# Mutating a minibinder against 3-hydroxybutyryl-CoA dehydrogenase

The surface this binder covers on bacterial 3-hydroxybutyryl-CoA dehydrogenase combines largely nonpolar loops and helices with a rim of arginines and lysines. The binder is a three-helix protein of 64 residues.

Target sequence: MDTISVIGAGTMGAGIAQAVALAGFQVILYDVADDLLEESLARIQVSLDKGVARGKTDTAVAESAKSAFTLTTSLAEAAQADLIMEAAPEKMALKREIFAELDAAAPQHTIFTSNTSSLSIAALAVSTRRADKFLGLHFFNPAHIMKLVEVITGDDTSEETLNICLAFVKRLGKTAVLCKDTPAFIVNRVARPYYGEAFRSLGENMADAPTIDKLMKSIGFRMGPFELIDLIGADVNLAVTQSVYDAYYQEPKYRPHPIQRHMVEGGRLGRKTGRGFYDYNMEG

Starting binder: SAERERLIEELEALLEEFVGEPGEAVMVMQIVAPMRYYTNDDIIDLIDFMKKEVAEKKAREAAQ

The predicted pose of the binder on its target:
């Protein structure tokens, strides 16, 4: 595996392409207009130069990465790769059209991946004749920094394809997490109970908010659940919980807690209001 | 280290300034959760990224 194609040169696509080039691959970067490609490459080059200046990236590695890019506005040219990473806008019809066009032009061995966060991998794969070589690789923004990649198999994804992609993610210096082809990311799905169980523990008088946060920090979290709610805003955090609750047909484990609604209704939103679970205007 | 804590505080201030919509809250959690695994250089890169995101958000809001 030597040549990787990235479809879409926006913020996510640029971050993916940078990570891939730094891992020693040749990169084909595709978008619909030359100006978008030139802007994206310039952003990547600035980022690589900063890495060298700070001693993060070896100069020879950065120079090799800079010379690894081929820019194209042709999907037929972008299809000439060992693995394709699709990061186009999150629209089913658009992604299906892109994958059908790539499938017609790509070698039979080429693996297709999508960075989709919400669309079914199985549903995208049926727009091609290579569903066994099709899976999701979901990167987190910004992709050149974030270490986690969710790996999503479709209905027909072969074990060989999966193993090749797991090795690919490891070669990028990233951690792969295998997921089912279901709505929402693992991180978002797991993060809701993190707050929910904290609220339930608080409401059951198991401990106070500072104690719960301290215990979670003691096992490695940068912030406990209530500190993080105060940073985000109790109202914004509640809106995410409500959205997940609705998306999973009112599944009880995602149900918003009355304590959180009380905090929001009382205007105790967190840092942005000077007061939430903690006081940010308190005299020292 | 004192340098690391100053960098984390700067990043957290940018995240607080950035977050106002549910999708942004999701990204904030994703950035904060693995904080202990970042090098100081990773934190500096995240600060640079977040400065651009905050500036672009402010520009979009001003144009509306």

Glutamates on binder helix 1 pair with target Arg222 and Arg271. Helix 2 lies against target Phe140, Leu228 and Ile232, while helix 3 covers target Pro142 and Ile145 and offers aspartates to target Lys50, Arg54 and Lys56.

Every structure and binding change here is a computer prediction, not an experimental observation. Mutations are always in the binder, and each mutant is compared with the parent, meaning the best design so far.

## 1. Val26Glu + Gln30Asp

What do two new acids on helix 2 do? Predicted binding is essentially unchanged, so the parent stays. Glu26 gives up valine's packing on target Val240 and only grazes target Ser117 and Asn188. Asp30 still rests on target Phe140 but lacks glutamine's hydrogen bond to target Asn188, which suggests that bond is dispensable.

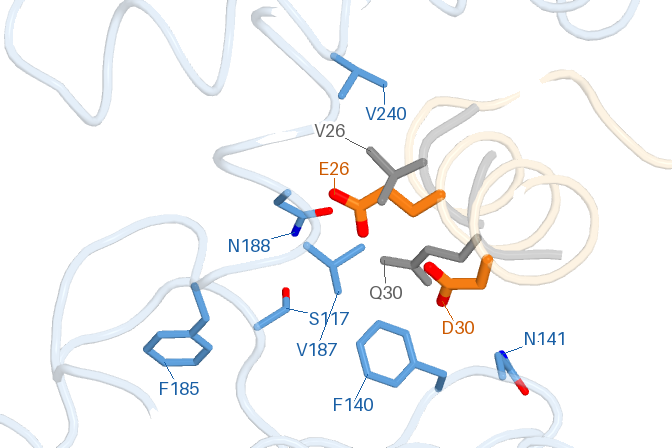
Val26Glu + Gln30Asp near target Phe140, Asn188 and Val240, with old side chains gray, new ones orange and target residues blue. Here and below, any dashes link polar atoms that lie close in one sampled model; the discussion ignores those that don't recur across predictions.

## 2. Val32Leu + Leu46His

How does replacing two aliphatic residues fare? It brings a predicted loss, and the mutant cannot be placed reliably. In the parent, Val32 touches target Arg222 and Met223, and Leu46 covers target Pro142 and Ile145. Polar histidine may suit that greasy patch poorly, though leucine's shape at 32 could also matter.

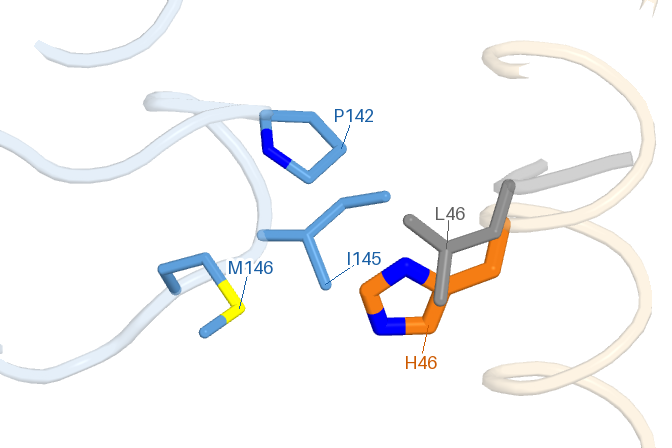
Leu46His beside target Pro142, Ile145 and Met146.

## 3. Glu21Pro + Ile31Phe

What follows from a loop proline and a ring on helix 2? The predicted loss is large, with no dependable pose. Glu21 only brushes target Val236 in the parent, as Ile31 does target Asn141 and Met146, so lost contacts explain little. A strained loop or crowding by the ring is possible.

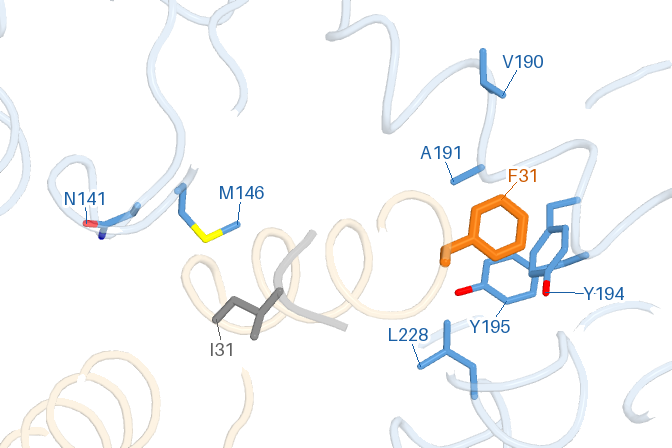
Ile31Phe laid onto the parent's pose, near target Asn141, Met146 and Tyr195.

## 4. Glu16Gln + Asp41Tyr

What happens when two acids become neutral? The result is a predicted loss and an uncertain pose. Glutamine cannot reproduce the salt bridge from Glu16 to target Arg271, and tyrosine removes a charge lying loosely beside target Arg54 and Lys56. Either could lessen attraction to the basic rim.

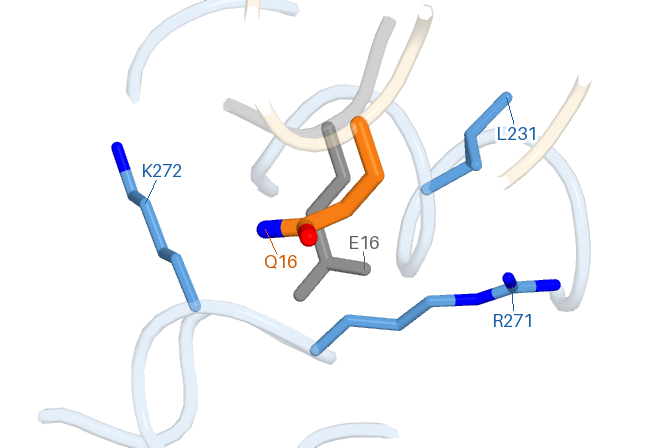
Glu16Gln beside target Leu231, Arg271 and Lys272.

## 5. Glu12Leu + Ala25Gly + Met27Gln + Met35Gln

How do these mutations across helices 1 and 2 add up? They give a large predicted loss and no trustworthy placement. In the parent, Glu12 pairs with target Arg222, Met35 leans on that arginine, and Met27 meets target Asn141. Leucine cannot form the salt bridge, and glycine may loosen helix 2, but no single cause is isolated.

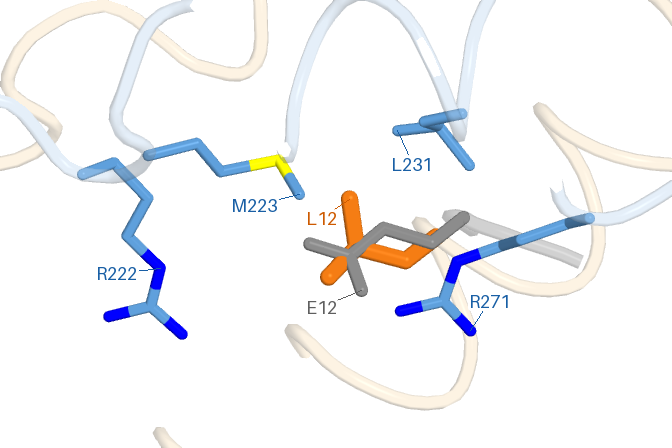
Glu12Leu near target Arg222 and Met223.

## 6. Pro22Trp + Val26Trp + Ile31Trp + Val32Gln

What do three tryptophans and a glutamine do on helix 2? A large loss is predicted, and the pose is unresolved. The parent's Pro22 and Ile31 touch the target lightly, while Val26 sits on target Val240 and Val32 on target Arg222 and Met223. The rings may not fit, and glutamine puts a polar group at a packing position.

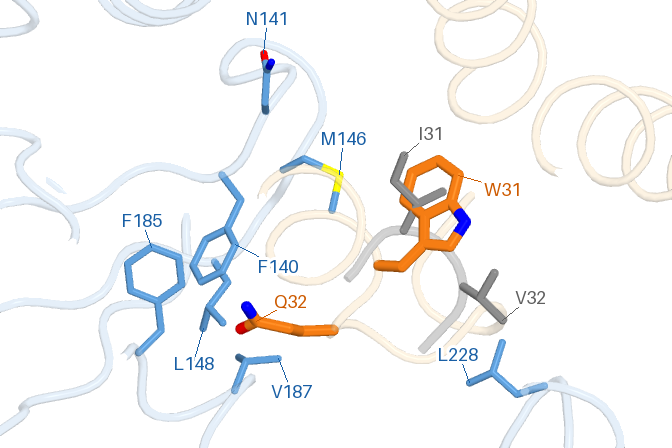
Ile31Trp + Val32Gln laid onto the parent's pose, near target Phe140, Met146 and Leu228.

## 7. Ile8Ala + Met29Tyr + Gln30Asp + Pro34Gly

What comes of a tyrosine alongside three smaller residues? This is a predicted gain, and the mutant becomes the parent. Tyr29 keeps methionine's contacts with target Ala191 and Leu228 and trades target Tyr194 for Tyr195, plausibly a favorable aromatic pairing. Asp30 again keeps target Phe140 without the hydrogen bond to Asn188, and Ala8 mostly withdraws from target Arg222. Position 34 has no lasting contact either way, though removing proline might relax the helix. The credit cannot be divided.

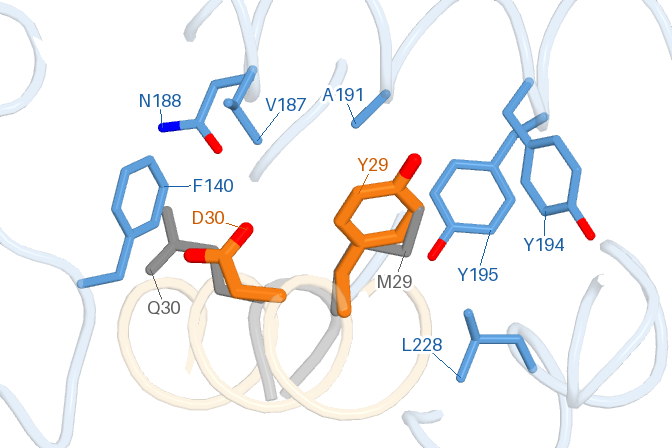
Met29Tyr + Gln30Asp among target Phe140, Ala191, Tyr194, Tyr195 and Leu228.

## 8. Asp30Asn + Arg36Lys

Do two conservative swaps matter? Predicted binding stays about level, and the parent is kept. Asn30 rests on target Phe140 as aspartate does, so charge seems unimportant there. Lys36 stays against target Gly220 but loses arginine's hydrogen bond to the backbone of target Ile219, at no evident cost.

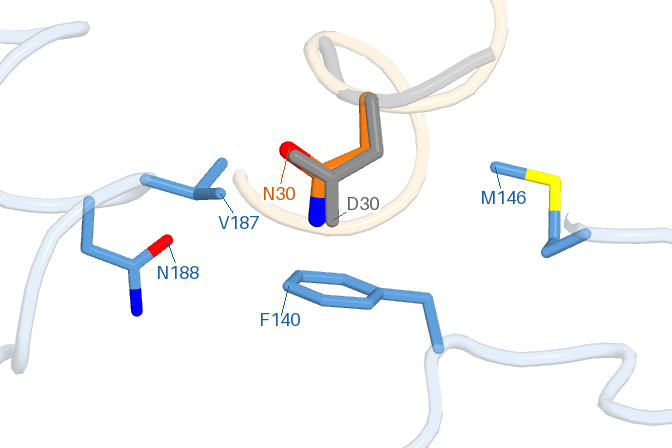
Asp30Asn beside target Phe140, Val187 and Asn188.

## 9. Glu9Lys + Glu16Asn + Ala25Gly + Asp45Asn

How does a less acidic binder with an extra glycine compare? It shows a predicted loss and shifts on the target. Position 16 loses its salt bridge to target Arg271, and position 45 loses those to target Arg54 and Lys56. Gly25 leaves target Ile232, Lys9 makes no lasting contact, and binder Tyr29 parts from target Tyr195. The acids probably help hold the binder in register.

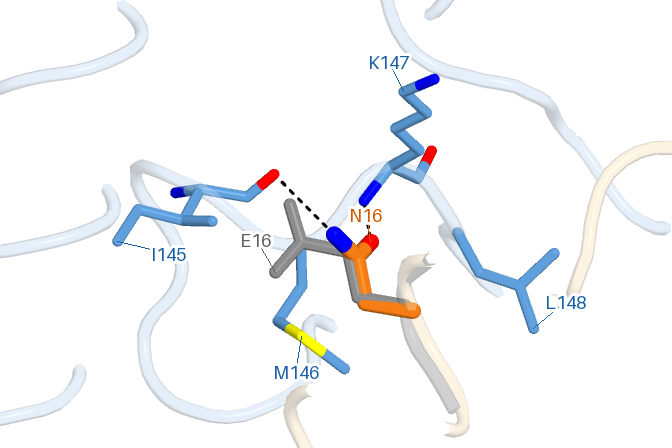
Glu16Asn with the parent laid onto the new pose, near target Ile145, Met146 and Lys147.

## 10. Met35Glu + Asp48Phe

What if one position acquires a charge and another sheds one? The mutant takes a large predicted loss and has no reliable pose. In the parent, Met35 lies on target Arg222, while Asp48 skims target Lys50 and Arg54. Glutamate may be a poor substitute for methionine's packing, even beside an arginine, and phenylalanine offers no countercharge to the basic patch.

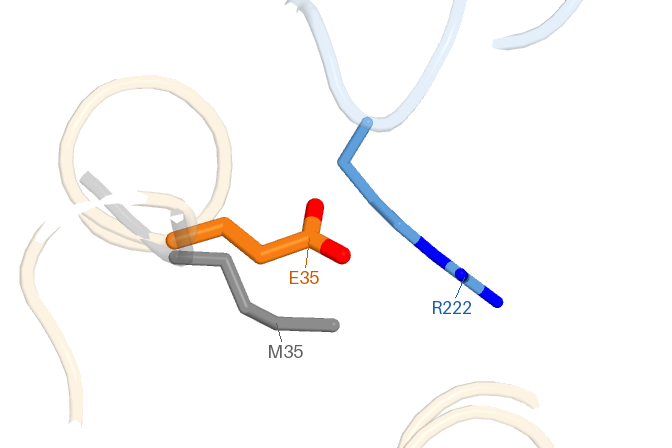
Met35Glu laid onto the parent's pose, beside target Arg222.

## 11. Asp30Glu + Tyr38Ile

What do a longer acid and an aliphatic loop residue bring? They bring a predicted loss and a shifted pose. Position 30 leaves target Phe140, position 38 leaves target Met146, and the salt bridges from binder Glu5 and Glu16 to target Arg222 and Arg271 break. This mutant alone cannot show which mutation moves the binder.

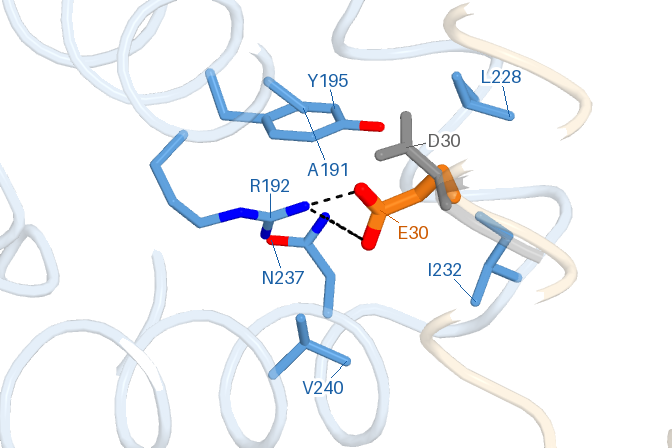
Asp30Glu with the parent laid onto the new pose, near target Arg192, Tyr195 and Asn237.

## 12. Ala8Val + Asp30Arg

How do two larger side chains fare? The outcome is a predicted loss despite added packing. Val8 settles on target Arg222, and Arg30 reaches target Val187 as well as Phe140. Elsewhere, binder Asp41 meets target Lys56, but binder Asp42 loses its salt bridge to target Lys147. That break, or a positive charge at 30, may outweigh the new contacts.

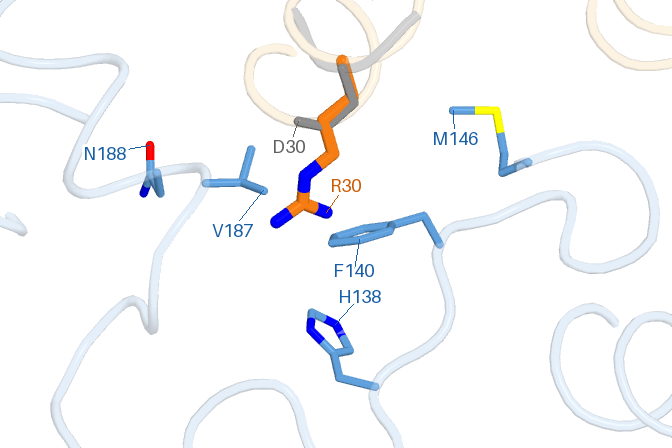
Asp30Arg near target Phe140, Met146 and Val187.

## 13. Asp30Pro + Arg36Leu

What if two charges on helix 2 turn nonpolar? A large predicted loss follows. Pro30 touches target Phe140 and Val187, and Leu36 keeps target Gly220 without the backbone hydrogen bond to Ile219. Some packing is added elsewhere, but binder Ala25, Tyr29 and Asp42 lose target Ile232, Tyr195 and Lys147, respectively. Proline may distort the helix, although its effect is not isolated.

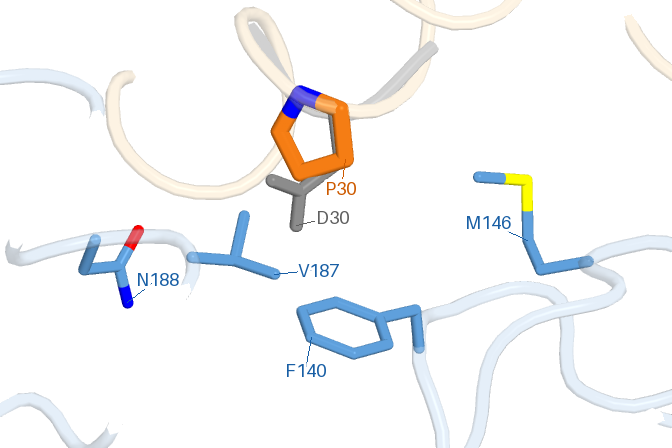
Asp30Pro beside target Phe140 and Val187.

## 14. Glu16Ile + Arg36Gln + Tyr38Phe + Glu56Arg

Where do mutations spanning all three helices lead? They lead to a predicted loss. Ile16 lies against target Leu231 and Arg271 but forms no salt bridge, and Arg56 puts a like charge beside target Arg43, formerly glutamate's partner. Gln36 loses the hydrogen bond to target Ile219, while Phe38 retains target Met146. Poorer charge matching is a likely explanation.

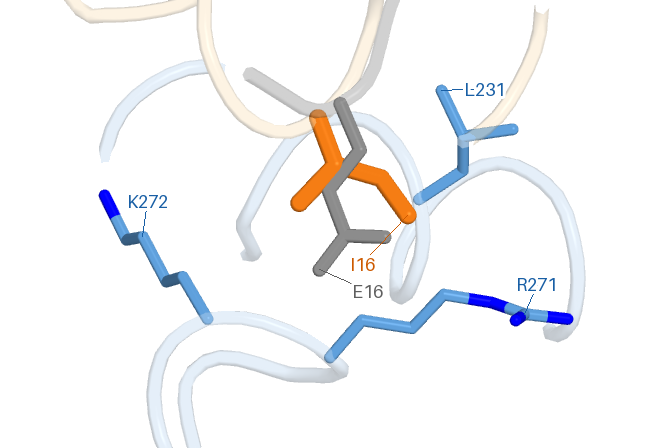
Glu16Ile beside target Leu231 and Arg271.

## 15. Val32Ile + Tyr38Ile

What does a pair of isoleucines do? It yields a predicted gain, and both carry forward in a new parent. Ile32 keeps valine's contacts with target Arg222, Met223 and Leu228, and Ile38 reaches target Lys147 as well as Met146. Binder Asp30 now hydrogen-bonds to the backbone of target Asn141, and binder Ile31 meets target Pro142, though binder Val26 and Phe49 release target Val240 and Thr11. A closer fit along the target loop may be responsible. Tyr38Ile also appears in mutant 11, so its partner mutation evidently matters.

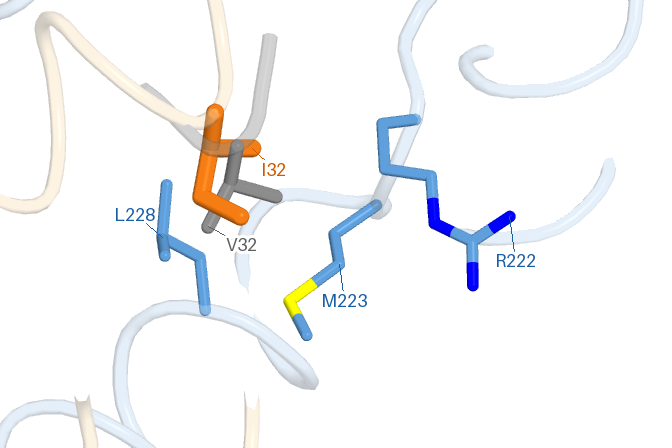
Val32Ile against target Arg222, Met223 and Leu228.

## 16. Phe49Tyr + Lys52Glu

How does helix 3 respond to a hydroxyl and a charge reversal? A gain is predicted, and both mutations are kept. Lys52 only grazes target Val46 and Lys50, whereas Glu52 forms a salt bridge with that lysine. Tyr49 covers target Pro142, His144 and Ile145 just as phenylalanine does. Binder Ile32 loses target Met223, and binder Asp41 its salt bridge to target Lys56. The new charge pair is the likelier source of the gain, but neither mutation is tested alone.

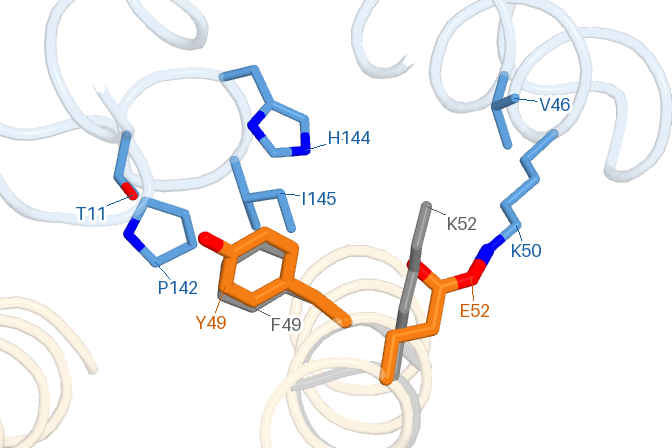
Phe49Tyr + Lys52Glu near target Lys50, Pro142, His144 and Ile145.

## The resulting design and what the target wants

Mutant 16 is the best overall, with a large predicted gain over the start and a confidently modelled interface. It carries Ile8Ala + Met29Tyr + Gln30Asp + Val32Ile + Pro34Gly + Tyr38Ile + Phe49Tyr + Lys52Glu.

Final binder: SAERERLAEELEALLEEFVGEPGEAVMVYDIIAGMRYITNDDIIDLIDYMKEEVAEKKAREAAQ

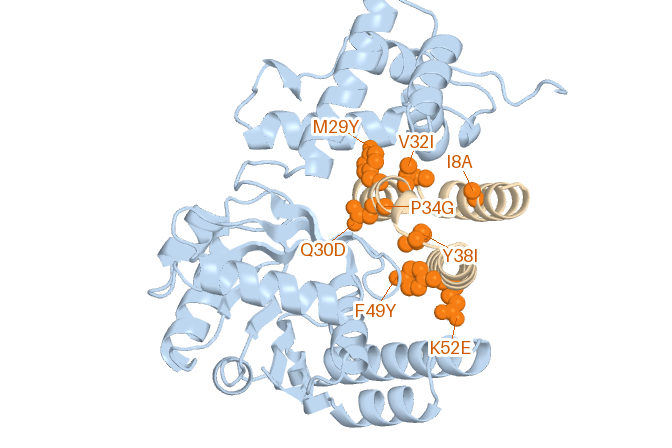
The final complex, with the target pale blue, the binder pale orange and side chains that differ from the start as orange spheres.

At the rim, the predictions favor acids facing the target's basic residues. Binder Glu5 and Glu12 pair with target Arg222, and binder Glu16 with target Arg271. On helix 3, Asp42, Asp45, Asp48, Glu52, Glu53 and Glu56 together engage target Arg43, Lys50, Arg54, Lys56 and Lys147.

In the center, they favor closely fitted, mostly nonpolar side chains. Binder Tyr29 ends up against target Tyr195, Ile232 and Val240, with a hydrogen bond to target Asn237. A compact polar residue, aspartate or asparagine, suits binder position 30 beside target Phe140. Beta-branched Ile32 rests on target Leu228 and Met35 on target Arg222, while binder Ile38, Leu46 and Tyr49 cover the target loop from Pro142 to Lys147.

The predictions disfavor mutants that remove salt-bridging acids, put large aromatics at binder position 31, make 32, 35 or 46 polar, or place proline, arginine or glutamate at 30. Because every mutant combines several mutations, each of these preferences remains an inference.